Minibinder edits against a DUF302 domain-containing protein

The target is a DUF302 domain-containing protein from Bacillota.

Target sequence: MGLVYEKSTNKSLTEAISSLESNLKESGFGILWQLNFKDKLQEKGLEFKNDFVVLEVCNPKQAKEVLEENIHIGYVLPCKMVVRREDDKTYIGMTSPEVLIGLFEGSDLKEVAKKVEESLKNSIEASL

Starting binder: GEEEEEEEGEGLTPEEEEERFQRDARDAITIAQTAALAVLILRDWRRNGQISPAEAEEMIALIALMLKLLVEVLKDMVRALRRRAAAAQ

Co-folded model of the target and the binder:
Amino acid sequence: MGLVYEKSTNKSLTEAISSLESNLKESGFGILWQLNFKDKLQEKGLEFKNDFVVLEVCNPKQAKEVLEENIHIGYVLPCKMVVRREDDKTYIGMTSPEVLIGLFEGSDLKEVAKKVEESLKNSIEASL
Amino acid sequence: GEEEEEEEGEGLTPEEEEERFQRDARDAITIAQTAALAVLILRDWRRNGQISPAEAEEMIALIALMLKLLVEVLKDMVRALRRRAAAAQ
């Protein structure tokens, strides 16, 4: 899919997130924020049956480069990754930095976005 | 008694109330951004023939739920602001 890359794993939610965090760290990415929509919805009295964890990830060096080139790209940063459960499987995925950067005309950032995308894809594959 | 329950923000120190407000504000940002991305994904998938009408309905329902969650988080933030204003009299 264009905007979404997602793979399944037999790992539990917790194991998948822990593995992803470790692999992201090896690639220079940190997790800036984590929100499980199931937990937050339940806290506010709304039901949602499956874990759906959004992780906002950032490589500070690459983020600086991107923002210095085009400050408006900050509206689609940091990169979003998802770890979710469905039908007894865990899914690890992301929105494509390359596709998102492509929405901004005149962007010279496609090569940086492609490198970011490959790093995140590799982290997902290593966490399966 | 057992019927006495603390509402969100009651029984918290001023520091704890501020920390909760900041967490809700940060969650609100994440929720809003996720909903916006979901709309972009929906548009892209429909344009490219990658989503059925049934799948699109499910995605719209999810986006709507995200927005409902955002409203609830914002309501709690407004209540917190009103509590601080009342306490400052």

All structures and binding effects here are computed rather than measured.

The first design edits the binder at three positions, Thr34Tyr/Asp44Val/Leu62Phe. On helix 1, Thr34 touches target Phe37 and Asp44 touches target Leu3; on helix 2, Leu62 rests on target Phe48. Predicted affinity is much higher, and this design becomes the incumbent, the base for further edits. Tyr34 reaches target Phe37, Phe52, Val54 and Val82, Phe62 meets target Phe37, Phe48 and Phe52, and Val44 stays against target Leu3. The rings probably fill a hydrophobic patch, and valine should suit a leucine neighbour better than a carboxylate does, but the contributions cannot be separated.

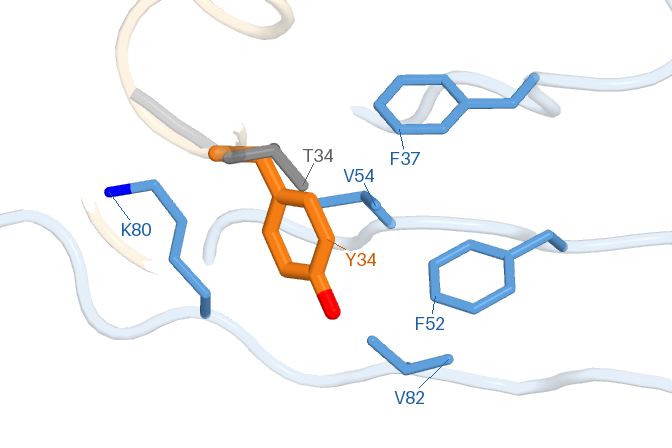
Thr34Tyr, with the old side chain gray, the new one orange, and target Phe37, Phe52, Val54, Lys80 and Val82 blue. Dashes in these pictures mark polar contacts in a single prediction; the text follows the consensus of the predictions, so the two can differ.

Tyr34Phe/Leu65Trp/Met66Leu edits the tyrosine in that patch, along with Leu65, which lies against target Leu41 and Phe48, and Met66, which touches target Phe37. The calculation strongly disfavors it relative to the incumbent. No reliable binding geometry emerges, so the new contacts are unknown. Tryptophan may be too bulky, or the tyrosine hydroxyl may matter.

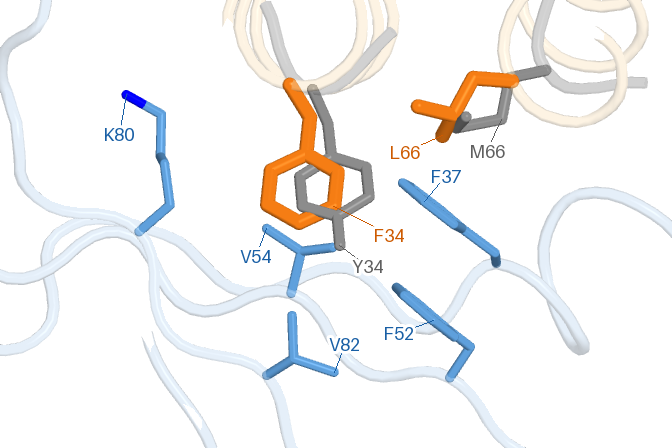
Tyr34Phe and Met66Leu with target Phe37, Phe52, Val54, Lys80 and Val82.

In Arg26Phe/Leu65Met/Glu72Arg, Leu65 changes together with Arg26, which rests on target Trp33, and Glu72, which touches target Lys44. This design is expected to be a much weaker binder than the incumbent. Its placement is uncertain, though an arginine beside the target lysine could bring charge repulsion.

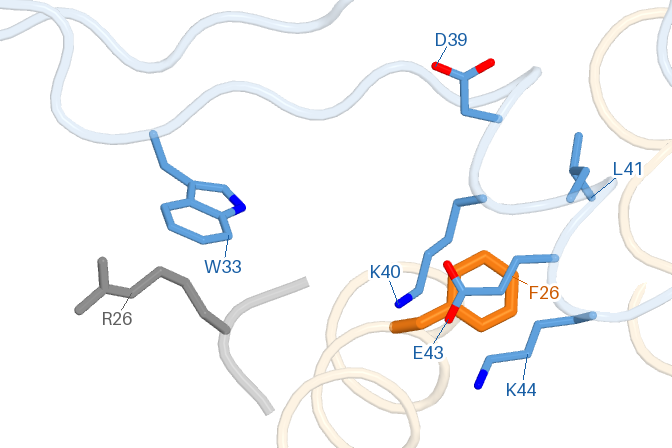
Arg26Phe overlaid on the incumbent's pose, with target residues including Trp33, Lys40 and Lys44.

Asp27Ala/Leu65Val/Asp76Asn shortens Leu65 and neutralizes two binder acids. Asp27 hydrogen-bonds to target Trp33, touches target Leu35 and forms a salt bridge with target Lys40, while Asp76 pairs with target Lys44. The design comes out far behind in the prediction. With no dependable structure to inspect, the loss of both lysine partners is only a plausible cause.

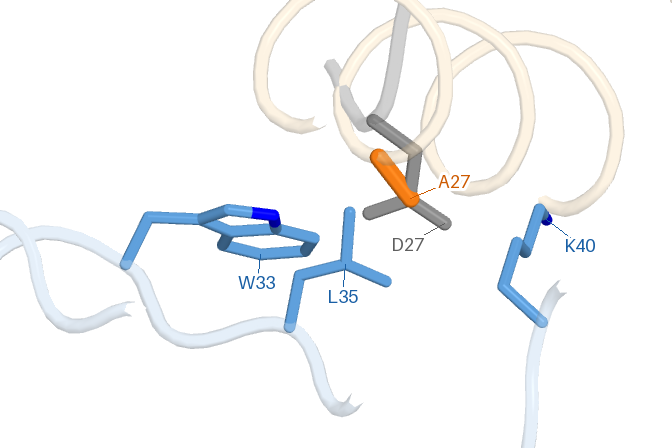
Asp27Ala overlaid on the incumbent's pose, with target Trp33, Leu35 and Lys40.

Next is Thr30His/Met66Phe/Lys68Val. Thr30 touches target Leu35 and hydrogen-bonds to target Glu56, Met66 meets target Phe37, and Lys68 lies along target Leu46. Predicted affinity is far lower than the incumbent's. His30 keeps the hydrogen bond but trades target Leu35 for Trp33, Phe66 adds target Val54, and Val68 only grazes the target. Binder Tyr34 loses target Phe37 and Phe52, which suggests that the new rings crowd it out of position.

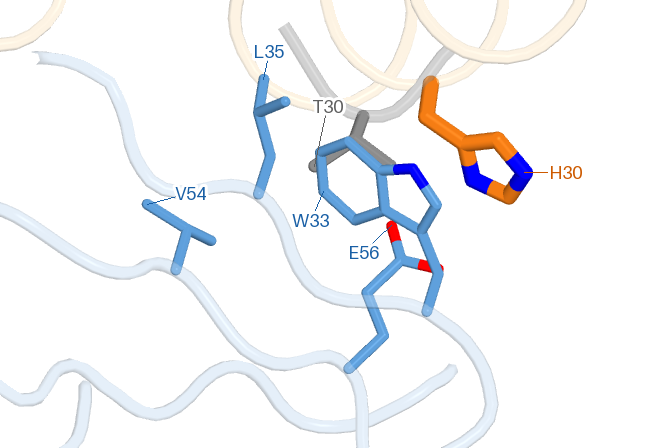
Thr30His with target Trp33, Leu35, Val54 and Glu56.

Arg23Ala/Gln33Glu/Asp76Phe replaces an arginine resting on target Trp33, a glutamine hydrogen-bonded to target Lys80, and the aspartate paired with target Lys44. By the model, it is much less likely to bind. The complex is too uncertain to read. Glutamate could in principle pair with target Lys80, but any benefit may be outweighed by removing the arginine's packing and the aspartate's salt bridge.

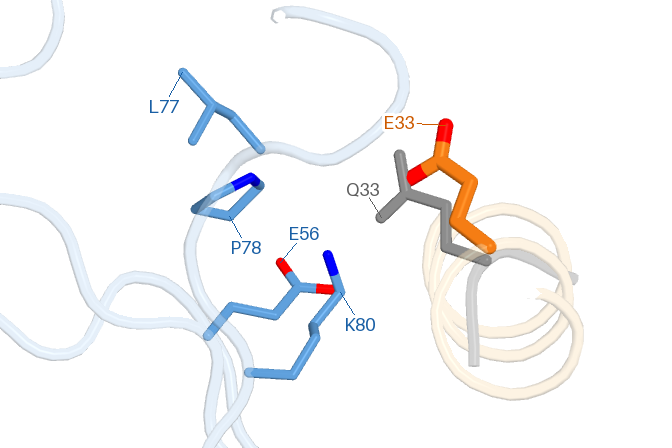
Gln33Glu overlaid on the incumbent's pose, with target Glu56, Leu77, Pro78 and Lys80.

Arg26Glu/Asp27Ser/Met66Ile changes two binder neighbours of target Trp33 and the methionine against target Phe37. It is heavily disfavored by the calculation, which finds no convincing placement. Serine cannot form the salt bridge to target Lys40, and Glu26 may repel target Glu56. Branching close to the backbone may also make isoleucine a poorer fit in the helix.

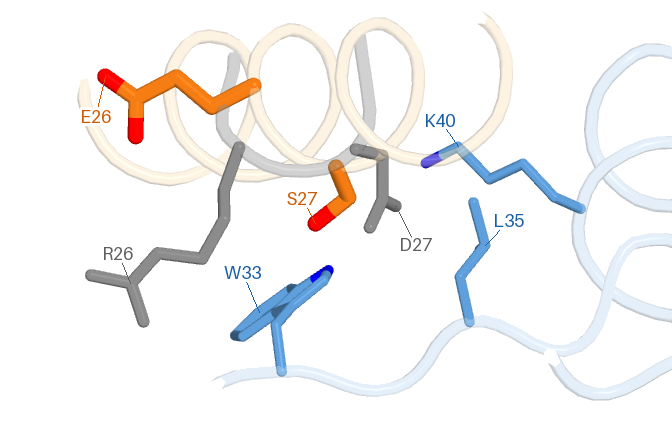
Asp27Ser and Arg26Glu overlaid on the incumbent's pose, with target Trp33, Leu35 and Lys40.

Arg23Thr/Tyr34Ile/Phe62Val edits an arginine on target Trp33 and both rings that share target Phe37 and Phe52. The result is expected to be a far weaker binder. Thr23 still touches target Trp33, but Ile34 reaches only target Phe37 and Val54, and Val62 makes no lasting contact. Binder Leu37 also loses target Lys80 and Thr95. Despite some new contacts elsewhere, the smaller side chains probably leave the hydrophobic patch underfilled.

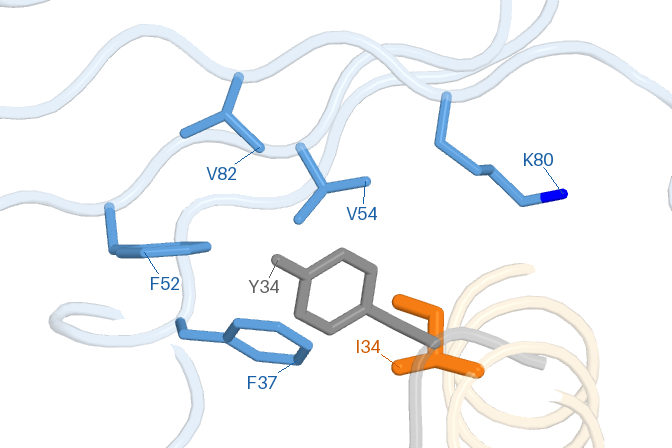
Tyr34Ile with target Phe37, Phe52, Val54, Lys80 and Val82.

Pro14Glu/Arg23Lys/Leu65Ala covers a proline with no steady partner, the same arginine, and the leucine against target Leu41 and Phe48. In the prediction it falls far behind the incumbent. The binder cannot be placed reliably, but alanine is probably too short to cover the surface that leucine does.

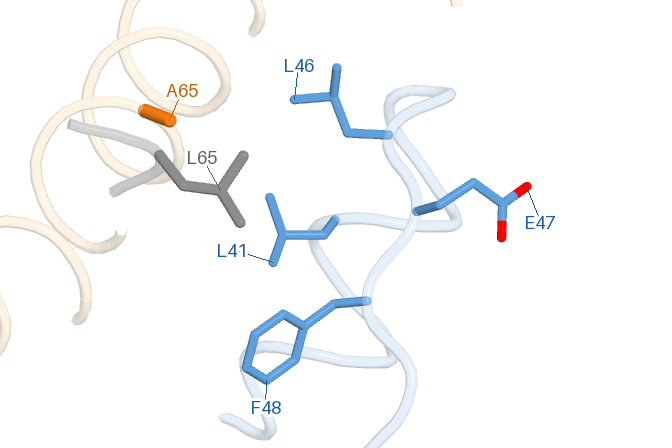
Leu65Ala overlaid on the incumbent's pose, with target Leu41, Leu46, Glu47 and Phe48.

Gln33Trp/Tyr34Met/Leu37Tyr lies entirely on helix 1. Gln33 hydrogen-bonds to target Lys80, Tyr34 sits in the hydrophobic patch, and Leu37 touches target Lys80, Thr95 and Leu100. Predicted affinity is much lower, and no trustworthy arrangement is found. Two large rings may crowd target Lys80, while methionine lacks the tyrosine's broad face.

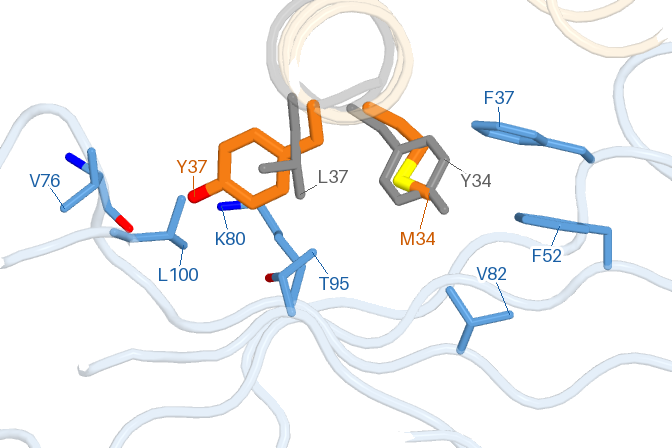
Tyr34Met and Leu37Tyr with target residues including Phe37, Phe52, Lys80, Thr95 and Leu100.

Arg20Val/Tyr34Val/Leu37Tyr revisits two of those positions and replaces Arg20, whose positive charge lies near that of target Lys44. The model rates it far less likely to bind than the incumbent. Val20 has no stable contact, and Tyr37 hydrogen-bonds to the backbone of target Val76. Val34, however, loses target Phe52 and Val82, and binder Phe62 loses target Phe48. The new bond and the relief of repulsion apparently fail to offset the lost packing.

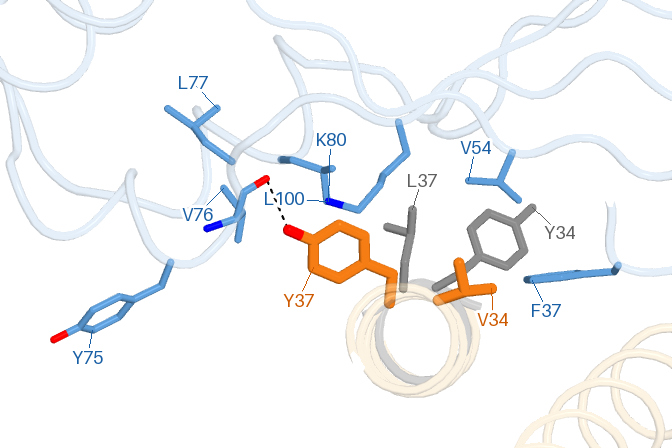
Leu37Tyr and Tyr34Val with target residues including Phe37, Val54, Val76 and Lys80.

Asp27Met/Tyr34Ile/Leu65Val changes an acid paired with target Lys40, the tyrosine in the patch, and the leucine on target Leu41 and Phe48. The calculation disfavors it by a wide margin and leaves its position unresolved. Removing a salt bridge while shrinking two packing residues is a likely explanation.

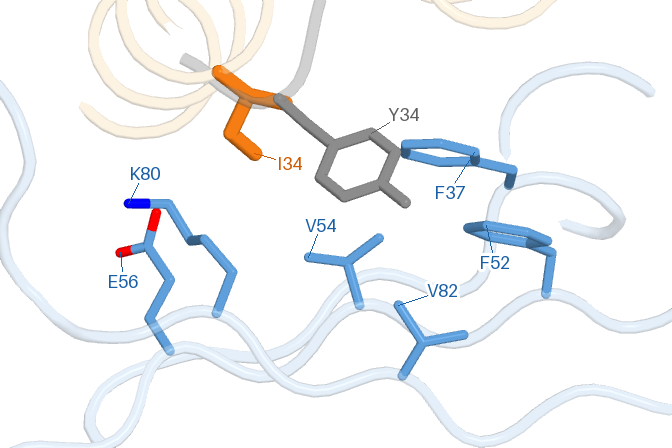
Tyr34Ile with target Phe37, Phe52, Val54, Glu56, Lys80 and Val82.

Asp27Glu/Phe62Leu/Val73Ile edits the aspartate bonded to target Trp33 and Lys40, the ring among the target's phenylalanines, and a valine against target Lys44. A much weaker binder is expected. Glu27 keeps the salt bridge but loses the hydrogen bond, Leu62 touches only target Phe48, and Ile73 scarcely reaches target Lys44. Binder Asp24 also loses its salt bridges to target Lys40 and Lys44. The longer acid may disturb this polar network, and the missing ring may add to the cost.

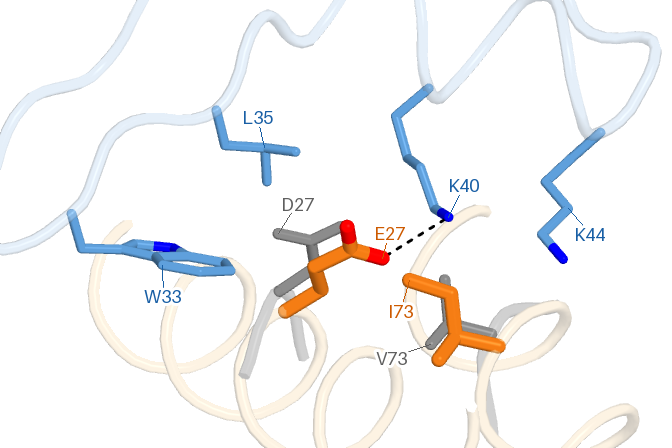
Asp27Glu and Val73Ile with target Trp33, Leu35, Lys40 and Lys44.

Tyr34Trp/Leu65Phe/Leu69Phe enlarges Tyr34 in the patch, Leu65 beside target Phe48, and Leu69, which touches target Lys40, Leu41 and Lys44. It comes out far behind in the prediction, without a credible binding geometry. These sites may lack room for the combined bulk.

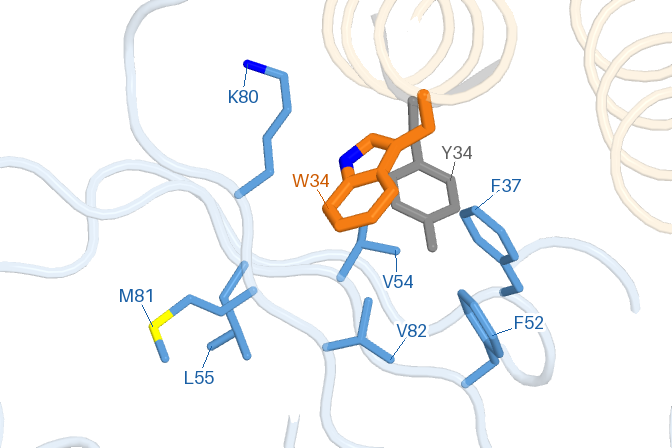
Tyr34Trp with target residues including Phe37, Phe52, Val54 and Val82.

Arg26Glu/Gln33Met/Leu65Tyr replaces binder residues that contact target Trp33, target Lys80, and target Leu41 and Phe48, respectively. Predicted affinity is far lower, and the incumbent stays. The structure is too doubtful to show why. Candidate reasons include the charge reversal, the removal of glutamine's hydrogen bond, and a bulky ring in leucine's place.

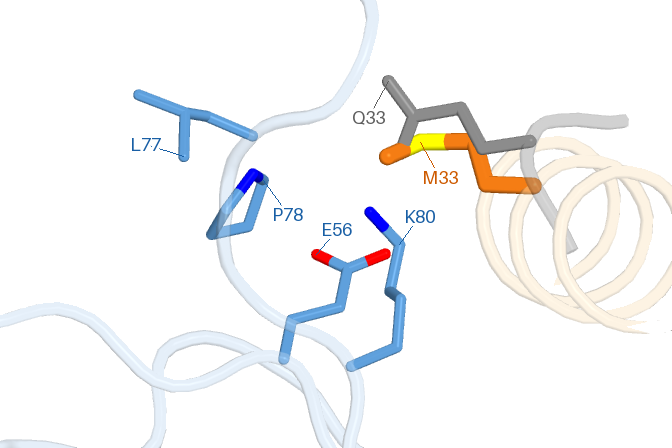
Gln33Met overlaid on the incumbent's pose, with target Glu56, Leu77, Pro78 and Lys80.

Gly1His/Glu10Ala/Ala38Leu edits two loop residues and an alanine on helix 1, none in steady contact with the target. The calculation favors this design, and it becomes the incumbent. The new side chains make no lasting target contact either, and binder Phe62 loses target Phe37, so the contacts do not explain the gain.

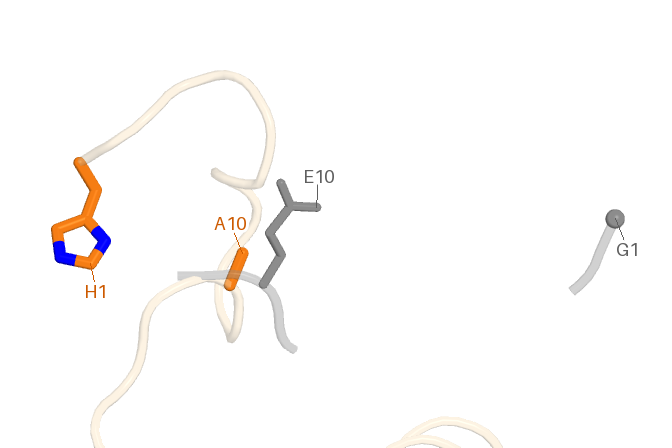
Gly1His and Glu10Ala, with the earlier binder overlaid on the new pose and no target residue near enough to draw.

The best design overall carries Thr34Tyr/Asp44Val/Leu62Phe together with Gly1His/Glu10Ala/Ala38Leu. Its predicted affinity is much higher than that of the starting binder, and its interface is modelled with confidence.

Final binder: HEEEEEEEGAGLTPEEEEERFQRDARDAITIAQYAALLVLILRVWRRNGQISPAEAEEMIAFIALMLKLLVEVLKDMVRALRRRAAAAQ

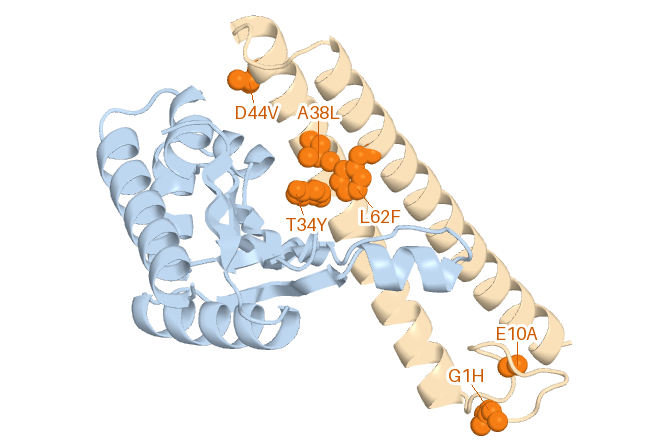
The final complex, with the target pale blue, the binder pale orange, and side chains that differ from the start as orange spheres.

The predictions favor a binder that covers the target's hydrophobic patch of Phe37, Phe48, Phe52, Val54 and Val82 with tyrosine at position 34 and phenylalanine at 62, supported by Leu65, Met66 and Leu69. Along helix 1, binder Leu37, Ile41, Val44 and Trp45 extend the nonpolar surface toward target Leu3, Val4, Thr95 and Leu100. On the polar side, the favored designs keep Asp24, Asp27 and Asp76 opposite target Lys40 and Lys44, Arg23 and Arg26 against target Trp33, and Thr30 hydrogen-bonded to target Glu56.

The calculation disfavors every design that replaces binder Tyr34, Leu65 or Asp27, whether with a larger or a smaller residue, and those that put an aliphatic side chain in place of Phe62. Such edits are best avoided, as are removing acids that face target Lys40 and Lys44 and crowding the tyrosine with more rings. Because the edits always come in groups, these preferences are inferred from combinations, and none is established for a single position.